# A minibinder against a Spirochaetota ferredoxin:thioredoxin reductase

The starting design was a 90-residue minibinder that laid a β-sheet against the ferredoxin:thioredoxin reductase of a Spirochaetota bacterium. All structures and effects on binding described here were computed rather than measured, and may be mistaken.

Target: MTDRTEEQTNQFIRKVAEKRGWVPNPDAAFVESLAEGLTVNVNRYGYYLCPCRDGEGNRSDDTDIVCPCAYAAQDIREYGQCFCGLFLSPEKGRDNPEVAQIPERRYRQS

Starting binder: MSKLEKKLLEILSPNRTLRLVKAKGYKGLEKPEIEVDENGDLEIYLTIIFEDGSEEFMANFLDVDEEEYEEVKRLFERFVNELKEKFKKV

Backbone model:
Amino acid sequence: MTDRTEEQTNQFIRKVAEKRGWVPNPDAAFVESLAEGLTVNVNRYGYYLCPCRDGEGNRSDDTDIVCPCAYAAQDIREYGQCFCGLFLSPEKGRDNPEVAQIPERRYRQS
Amino acid sequence: MSKLEKKLLEILSPNRTLRLVKAKGYKGLEKPEIEVDENGDLEIYLTIIFEDGSEEFMANFLDVDEEEYEEVKRLFERFVNELKEKFKKV
Repeated sequence: MTDRTEEQTNQFIRKVAEKRGWVPNPDAAFVESLAEGLTVNVNRYGYYLCPCRDGEGNRSDDTDIVCPCAYAAQDIREYGQCFCGLFLSPEKGRDNPEVAQIPERRYRQS
Repeated sequence: MSKLEKKLLEILSPNRTLRLVKAKGYKGLEKPEIEVDENGDLEIYLTIIFEDGSEEFMANFLDVDEEEYEEVKRLFERFVNELKEKFKKV
């Protein structure tokens, strides 16, 4: 089992966006920062744990925040972006690609 | 249960997905795909559509030997079909 590279993570990001009809954030430096975090997480945990949330570090507790997270489709529909801002709707990517903090959709158990 | 079966079930998270189906209603399972990436990893994609219009999209990979590709593909097809049948009955 070999570690994944950041380039492989970038390929994964593009494939997910293509399959979902989303676009990656056009800010290349922003995407690079998120891809770096995803790459660290996949090599540490074995899955692309969301770099913008606190995971438990095990798959069963983290399943809903494995990228693309379970909340991304609804967040993109409502706000034009996912929580981390990695994926945008095509409309937002074209018209107003700046991302903002959006409300956390994840159910909290504390 | 084989090592490959355990890996696939961990990715598919059937217990979590069944809870979502029970809460939201099952509409369909769409575009199940399994493909080999540039590194020889199997990438897995599928979408579950719920009656409330929400979706669960899964994108994952498996690091398996080339000799295991056909077995993993066969297991994936089997598990997807089993999930479809199980979700229809909820």

Acidic residues on the binder's second, third and fourth strands, and on an adjoining loop, formed salt bridges with the target's R4, K15, K19 and R20. Among them, the binder's Y45, F57, A59 and F61 rested on target side chains, including F12, Y48 and P68. The binder's first two helices, through E10 and R16, met the target's R59, T63 and D64.

Each variant was compared with its parent, the best design up to that point.

## The fourth strand and nearby loops

The N39D/F57A/D63G variant, modelled in complex with the target, was seemingly a weaker binder. In the parent, loop residue N39 hydrogen-bonded to the target's Q8, F57 on the fourth strand lay against R20 and P68, and loop residue D63 touched M1. The variant could not be placed with confidence. Losing the aromatic ring may have mattered, but the substitutions were not tested separately.

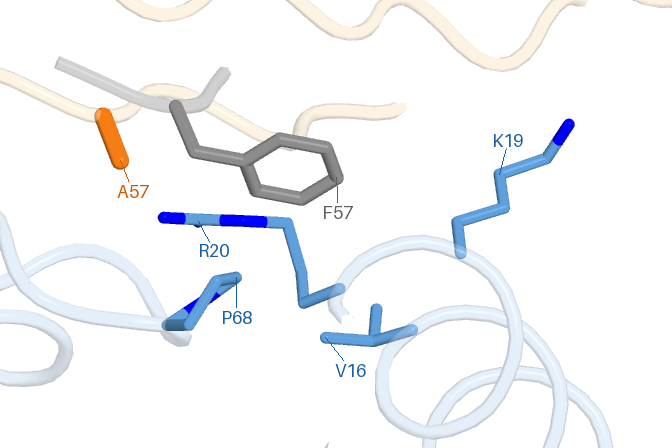
F57A near target V16, K19, R20 and P68, with the old side chain gray, the new one orange and target residues blue. Dashes in these pictures mark polar contacts in a single prediction; only those that persist from model to model count as bonds in the text.

## The helices facing R59 and T63

E10I was predicted to bind far more weakly than the parent. E10, on the binder's first helix, had leaned on the target's R59, and with isoleucine no reliable complex emerged. A branched hydrocarbon is probably a poor substitute for a flexible, acidic side chain beside arginine.

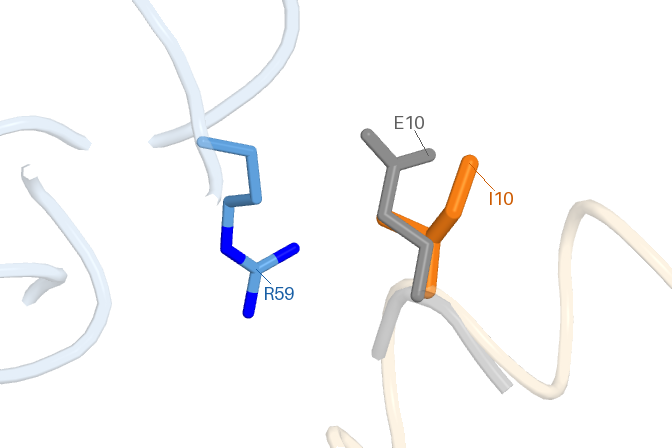
E10I beside target R59.

R16Q left the design a weaker binder in the model. From the second helix, R16 had packed against the target's T63 and D64. Glutamine instead hydrogen-bonded to the backbone of target S60, which apparently did not make up for the lost packing.

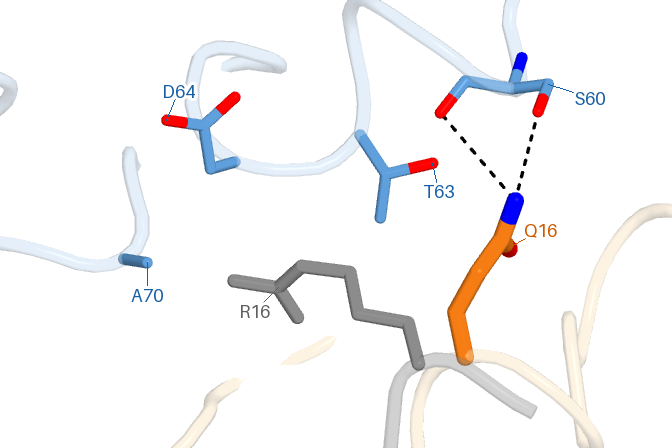
R16Q with target S60, T63, D64 and A70.

## The sheet and loop facing K15 and K19

The Y45S variant was expected to bind less strongly. Y45, on the third strand, had rested on the target's K19, and the serine variant had no dependable placement. An aromatic ring can cover the aliphatic stem of a lysine, which serine is presumably too small to do.

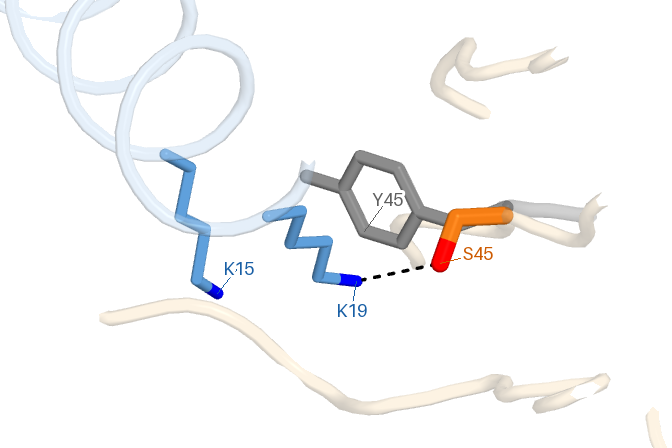
Y45S near target K15 and K19.

In predicted binding, E38H made the design inferior to its parent. The loop glutamate had packed on the target's Q11 and formed a salt bridge with K15. Histidine kept the packing and added a hydrogen bond to Q11, while the binder's F57 reached K19. The salt bridge was gone, however, suggesting that a largely neutral ring suited this basic neighborhood less well.

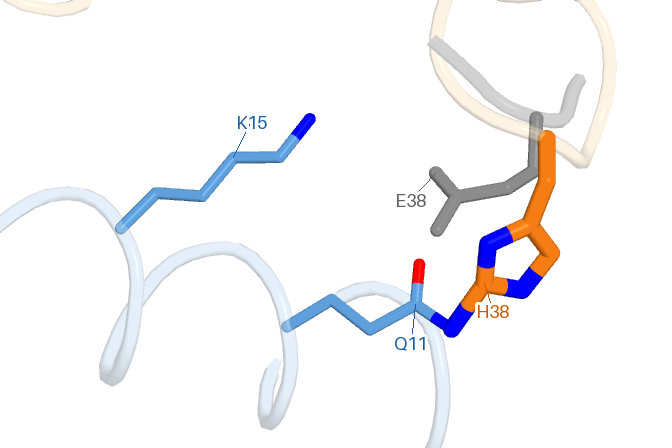
E38H with target Q11 and K15.

## The helical contacts and the K15 flank

After E10A, the predicted affinity for the target was lower. Alanine scarcely reached the target's R59, and elsewhere the binder's E38 lost its salt bridge to K15. As with isoleucine, the position seemed to miss the reach or charge of glutamate.

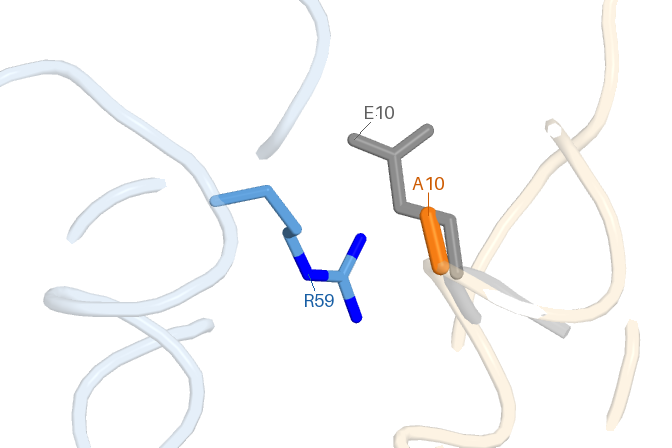
E10A beside target R59.

The R16T/E38Y/Y45N variant appeared in the model to be a far weaker binder. It replaced the residues that had met the target's T63 and D64, Q11 and K15, and K19, respectively, and no trustworthy arrangement was found. Each position had already responded poorly to another substitution, but the loss here could not be apportioned.

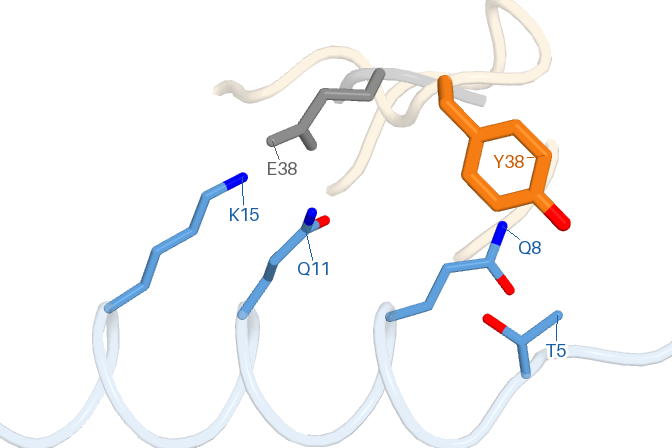
E38Y near target T5, Q8, Q11 and K15, with the variant overlaid on the earlier design's pose.

## The fourth strand against F12 and R20

A59V was computed to be weaker than the parent. On the fourth strand, valine packed against the target's F12 just as alanine had. The binder's E38 exchanged its salt bridge with K15 for a hydrogen bond to Q11, and F61 gained contact with M1. The extra bulk may have nudged the sheet, although the contacts gave no clear explanation.

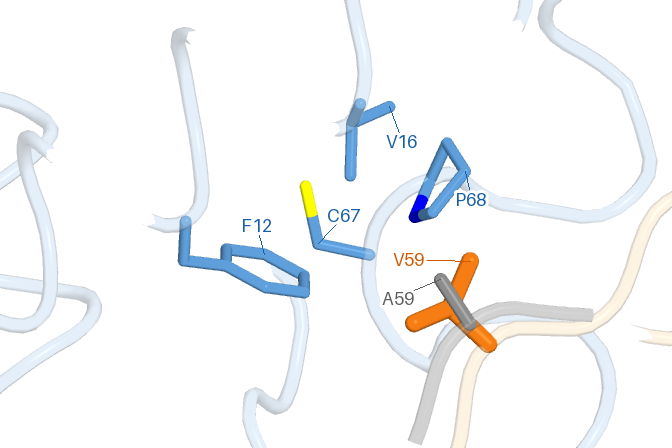
A59V among target F12, V16, C67 and P68.

E55L left the binder far weaker by prediction. E55, on the same strand, had formed a salt bridge with the target's R20. Leucine cannot pair with that charge, and the variant's position on the target became uncertain. The acid was probably an important anchor.

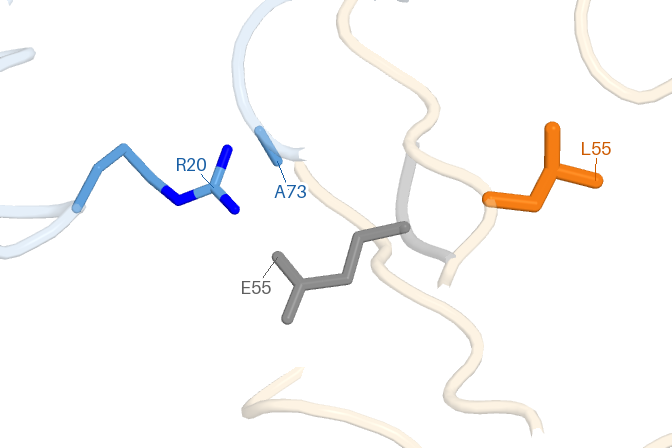
E55L with target R20 and A73.

## The second helix and the T63 patch

The R16F/A23E/N60Q variant was predicted to bind far more strongly, and it became the parent. F16 kept the packing that arginine had made on the target's T63 and D64 and extended it to A70. Q60, on the fourth strand, preserved asparagine's hydrogen bond to R59. Position 23, on the second helix, had no lasting target contact before or after.

The sheet's contacts also changed: the binder's E56 met A70, F57 reached W22, and A59 moved from F12 to P68. A broad ring covering the small target side chains T63 and A70 was a plausible contributor, but no variant isolated it.

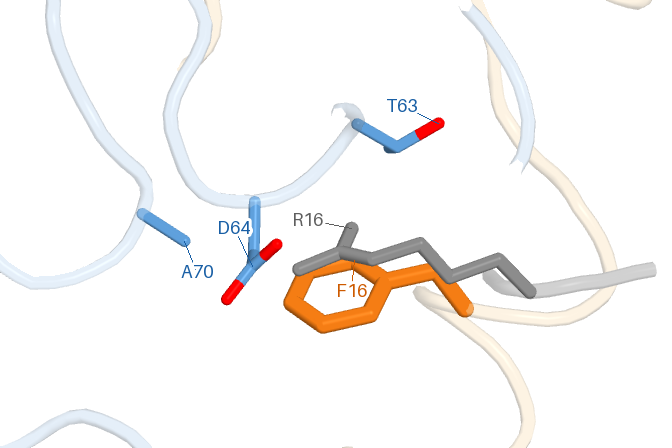
R16F against target T63, D64 and A70.

## The charged rim and the N-terminal patch

In terms of computed binding, E35D made the design far inferior to the new parent. Aspartate on the second strand retained the salt bridge to the target's K19. However, the binder's F16 lost A70, F57 lost W22, and A59 returned to F12. Maintaining the bridge with a shorter side chain may have pulled the binder away from its newly gained packing.

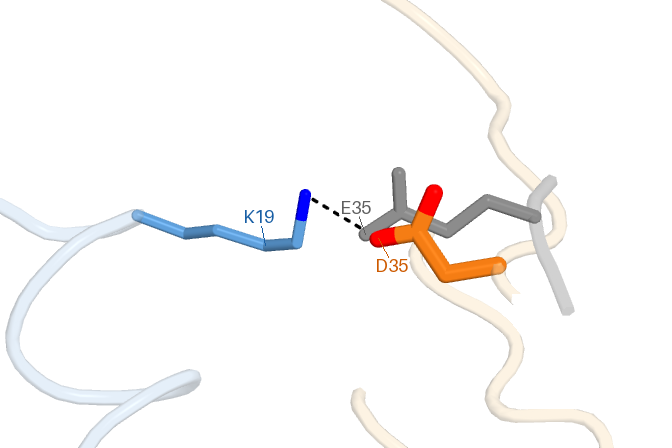
E35D beside target K19.

After E10D, the modelled affinity was far lower. Aspartate only grazed the target's R59, while the binder's F57 again lost W22 and A59 returned to F12. Charge alone was evidently insufficient. Together with the isoleucine and alanine variants, this suggested that the position needed glutamate's length.

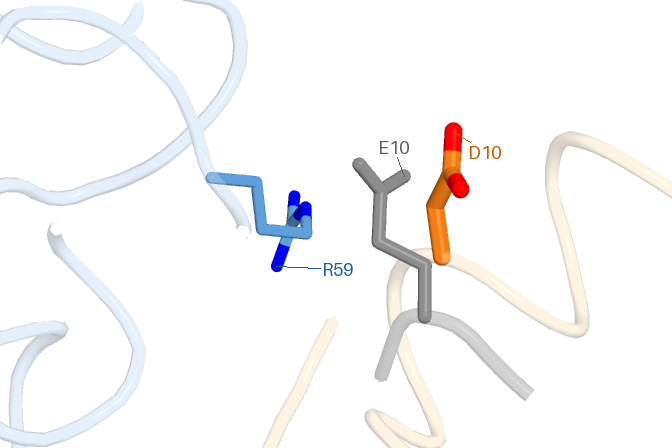
E10D beside target R59.

The D37K/F61W/D63S variant, as modelled on the target, was seemingly a far weaker binder. On the second strand, D37 had paired with the target's R4, whereas lysine brought a like charge close to K15. W61 kept phenylalanine's contacts with R4 and V42 but touched G46 in place of M1 and Y48. S63 gave up the loop's contact with M1.

Elsewhere, the binder's E43 switched from K15 to R4 and joined A59 on F12, while E35 lost its bridge to K19 and N39 its packing on Q8. Repulsion and an oversized ring were both plausible causes, but could not be separated.

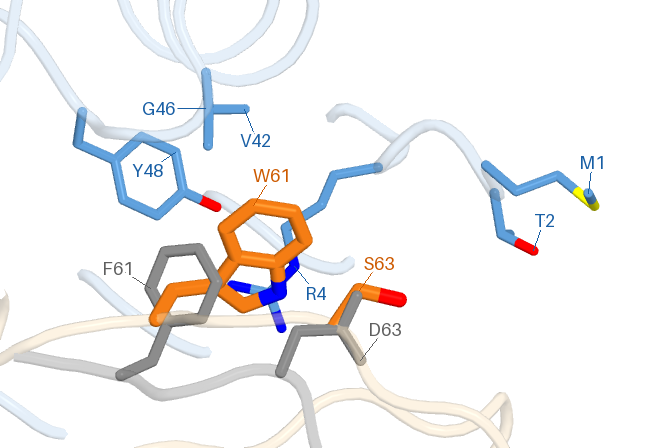
F61W and D63S near target M1, R4, V42, G46 and Y48.

## The margin of the T63 patch

T17R was predicted to be stronger than the parent and was carried forward. Threonine, on the second helix, had made no persistent contact, and arginine merely brushed the target's T63. The binder's S13, however, gained a hydrogen bond to T63. The benefit may therefore have been indirect, through a better seating of the loop before the helix.

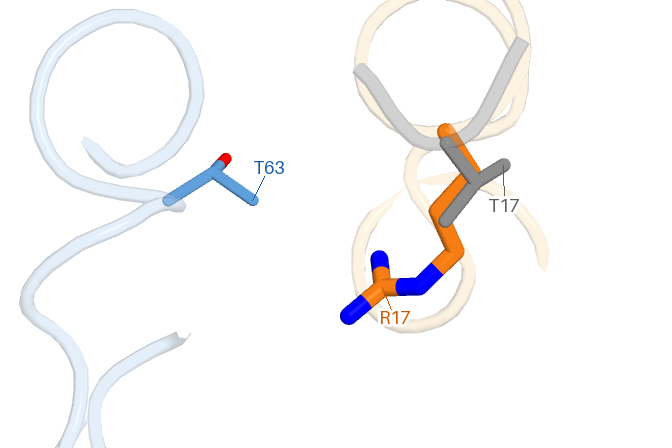
T17R near target T63.

## The sheet over F12 and V16

A59E left the design a far weaker binder in the calculation. Alanine had rested on the target's P68, whereas glutamate lay against V16. The binder's E43 lost its bridge to K15, E38 traded its Q11 hydrogen bond for a bridge to that lysine, and the backbone of G53 lost a hydrogen bond to R77. A charge probably suited this nonpolar spot poorly, and the earlier valine variant suggested that space was also limited.

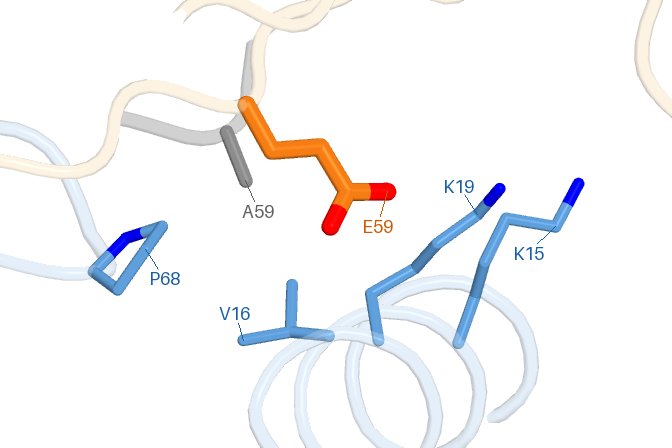
A59E among target K15, V16, K19 and P68.

The E43I variant was expected to bind more strongly, and it was retained. On the third strand, glutamate had formed a salt bridge with the target's K15, whereas isoleucine packed on both K15 and F12. The binder's F61 also reached F12, A59 gained V16, and D37 settled on Q11, although the E35 bridge to K19 and the D37 bridge to R4 were lost. A more continuous hydrophobic patch around F12 apparently outweighed those charge pairs.

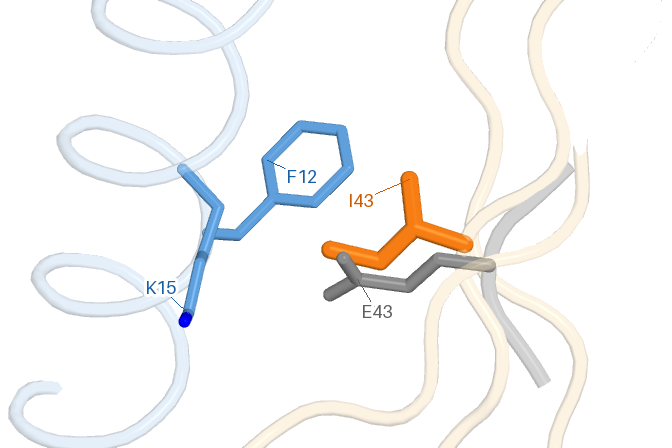
E43I against target F12 and K15.

## The assembled interface

The best design overall carried R16F/T17R/A23E/E43I/N60Q. It was predicted to bind far better than the starting design, with a confidently modelled interface in which the binder's E35 now paired with the target's K15.

Final binder: MSKLEKKLLEILSPNFRLRLVKEKGYKGLEKPEIEVDENGDLIIYLTIIFEDGSEEFMAQFLDVDEEEYEEVKRLFERFVNELKEKFKKV

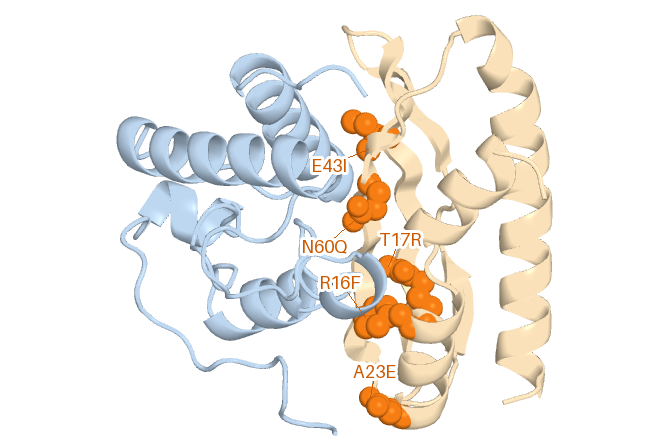
The final complex, with the target pale blue, the binder pale orange and the side chains that differ from the start as orange spheres.

## What the target favors

The predictions favored a nonpolar center on the binder's sheet: isoleucine at 43 against the target's F12 and K15, a small alanine at 59 over V16 and P68, and tyrosine at 45 along K19. Phenylalanine at 57 covered R20, W22 and P68, and phenylalanine at 61 covered M1, R4, F12, V42 and Y48, though both were replaced only in combination.

Around that center, the models favored acids with enough reach, namely glutamate at binder positions 10, 35 and 55, facing the target's R59, K15 or K19, and R20. Glutamate was also preferred at 38, beside Q11, and the binder's E33 and D41 completed the rim at K19 and R4. On the second helix, the best design placed phenylalanine at 16 over T63, D64 and A70, with arginine next to it at 17.

The predictions argued against shortening the rim glutamates or making them nonpolar, shrinking Y45, and adding bulk or charge at 59. Less certainly, they disfavored a positive charge near the target's K15. An acid was not always the best partner for that lysine: at position 43, within reach of F12, hydrophobic packing was preferred.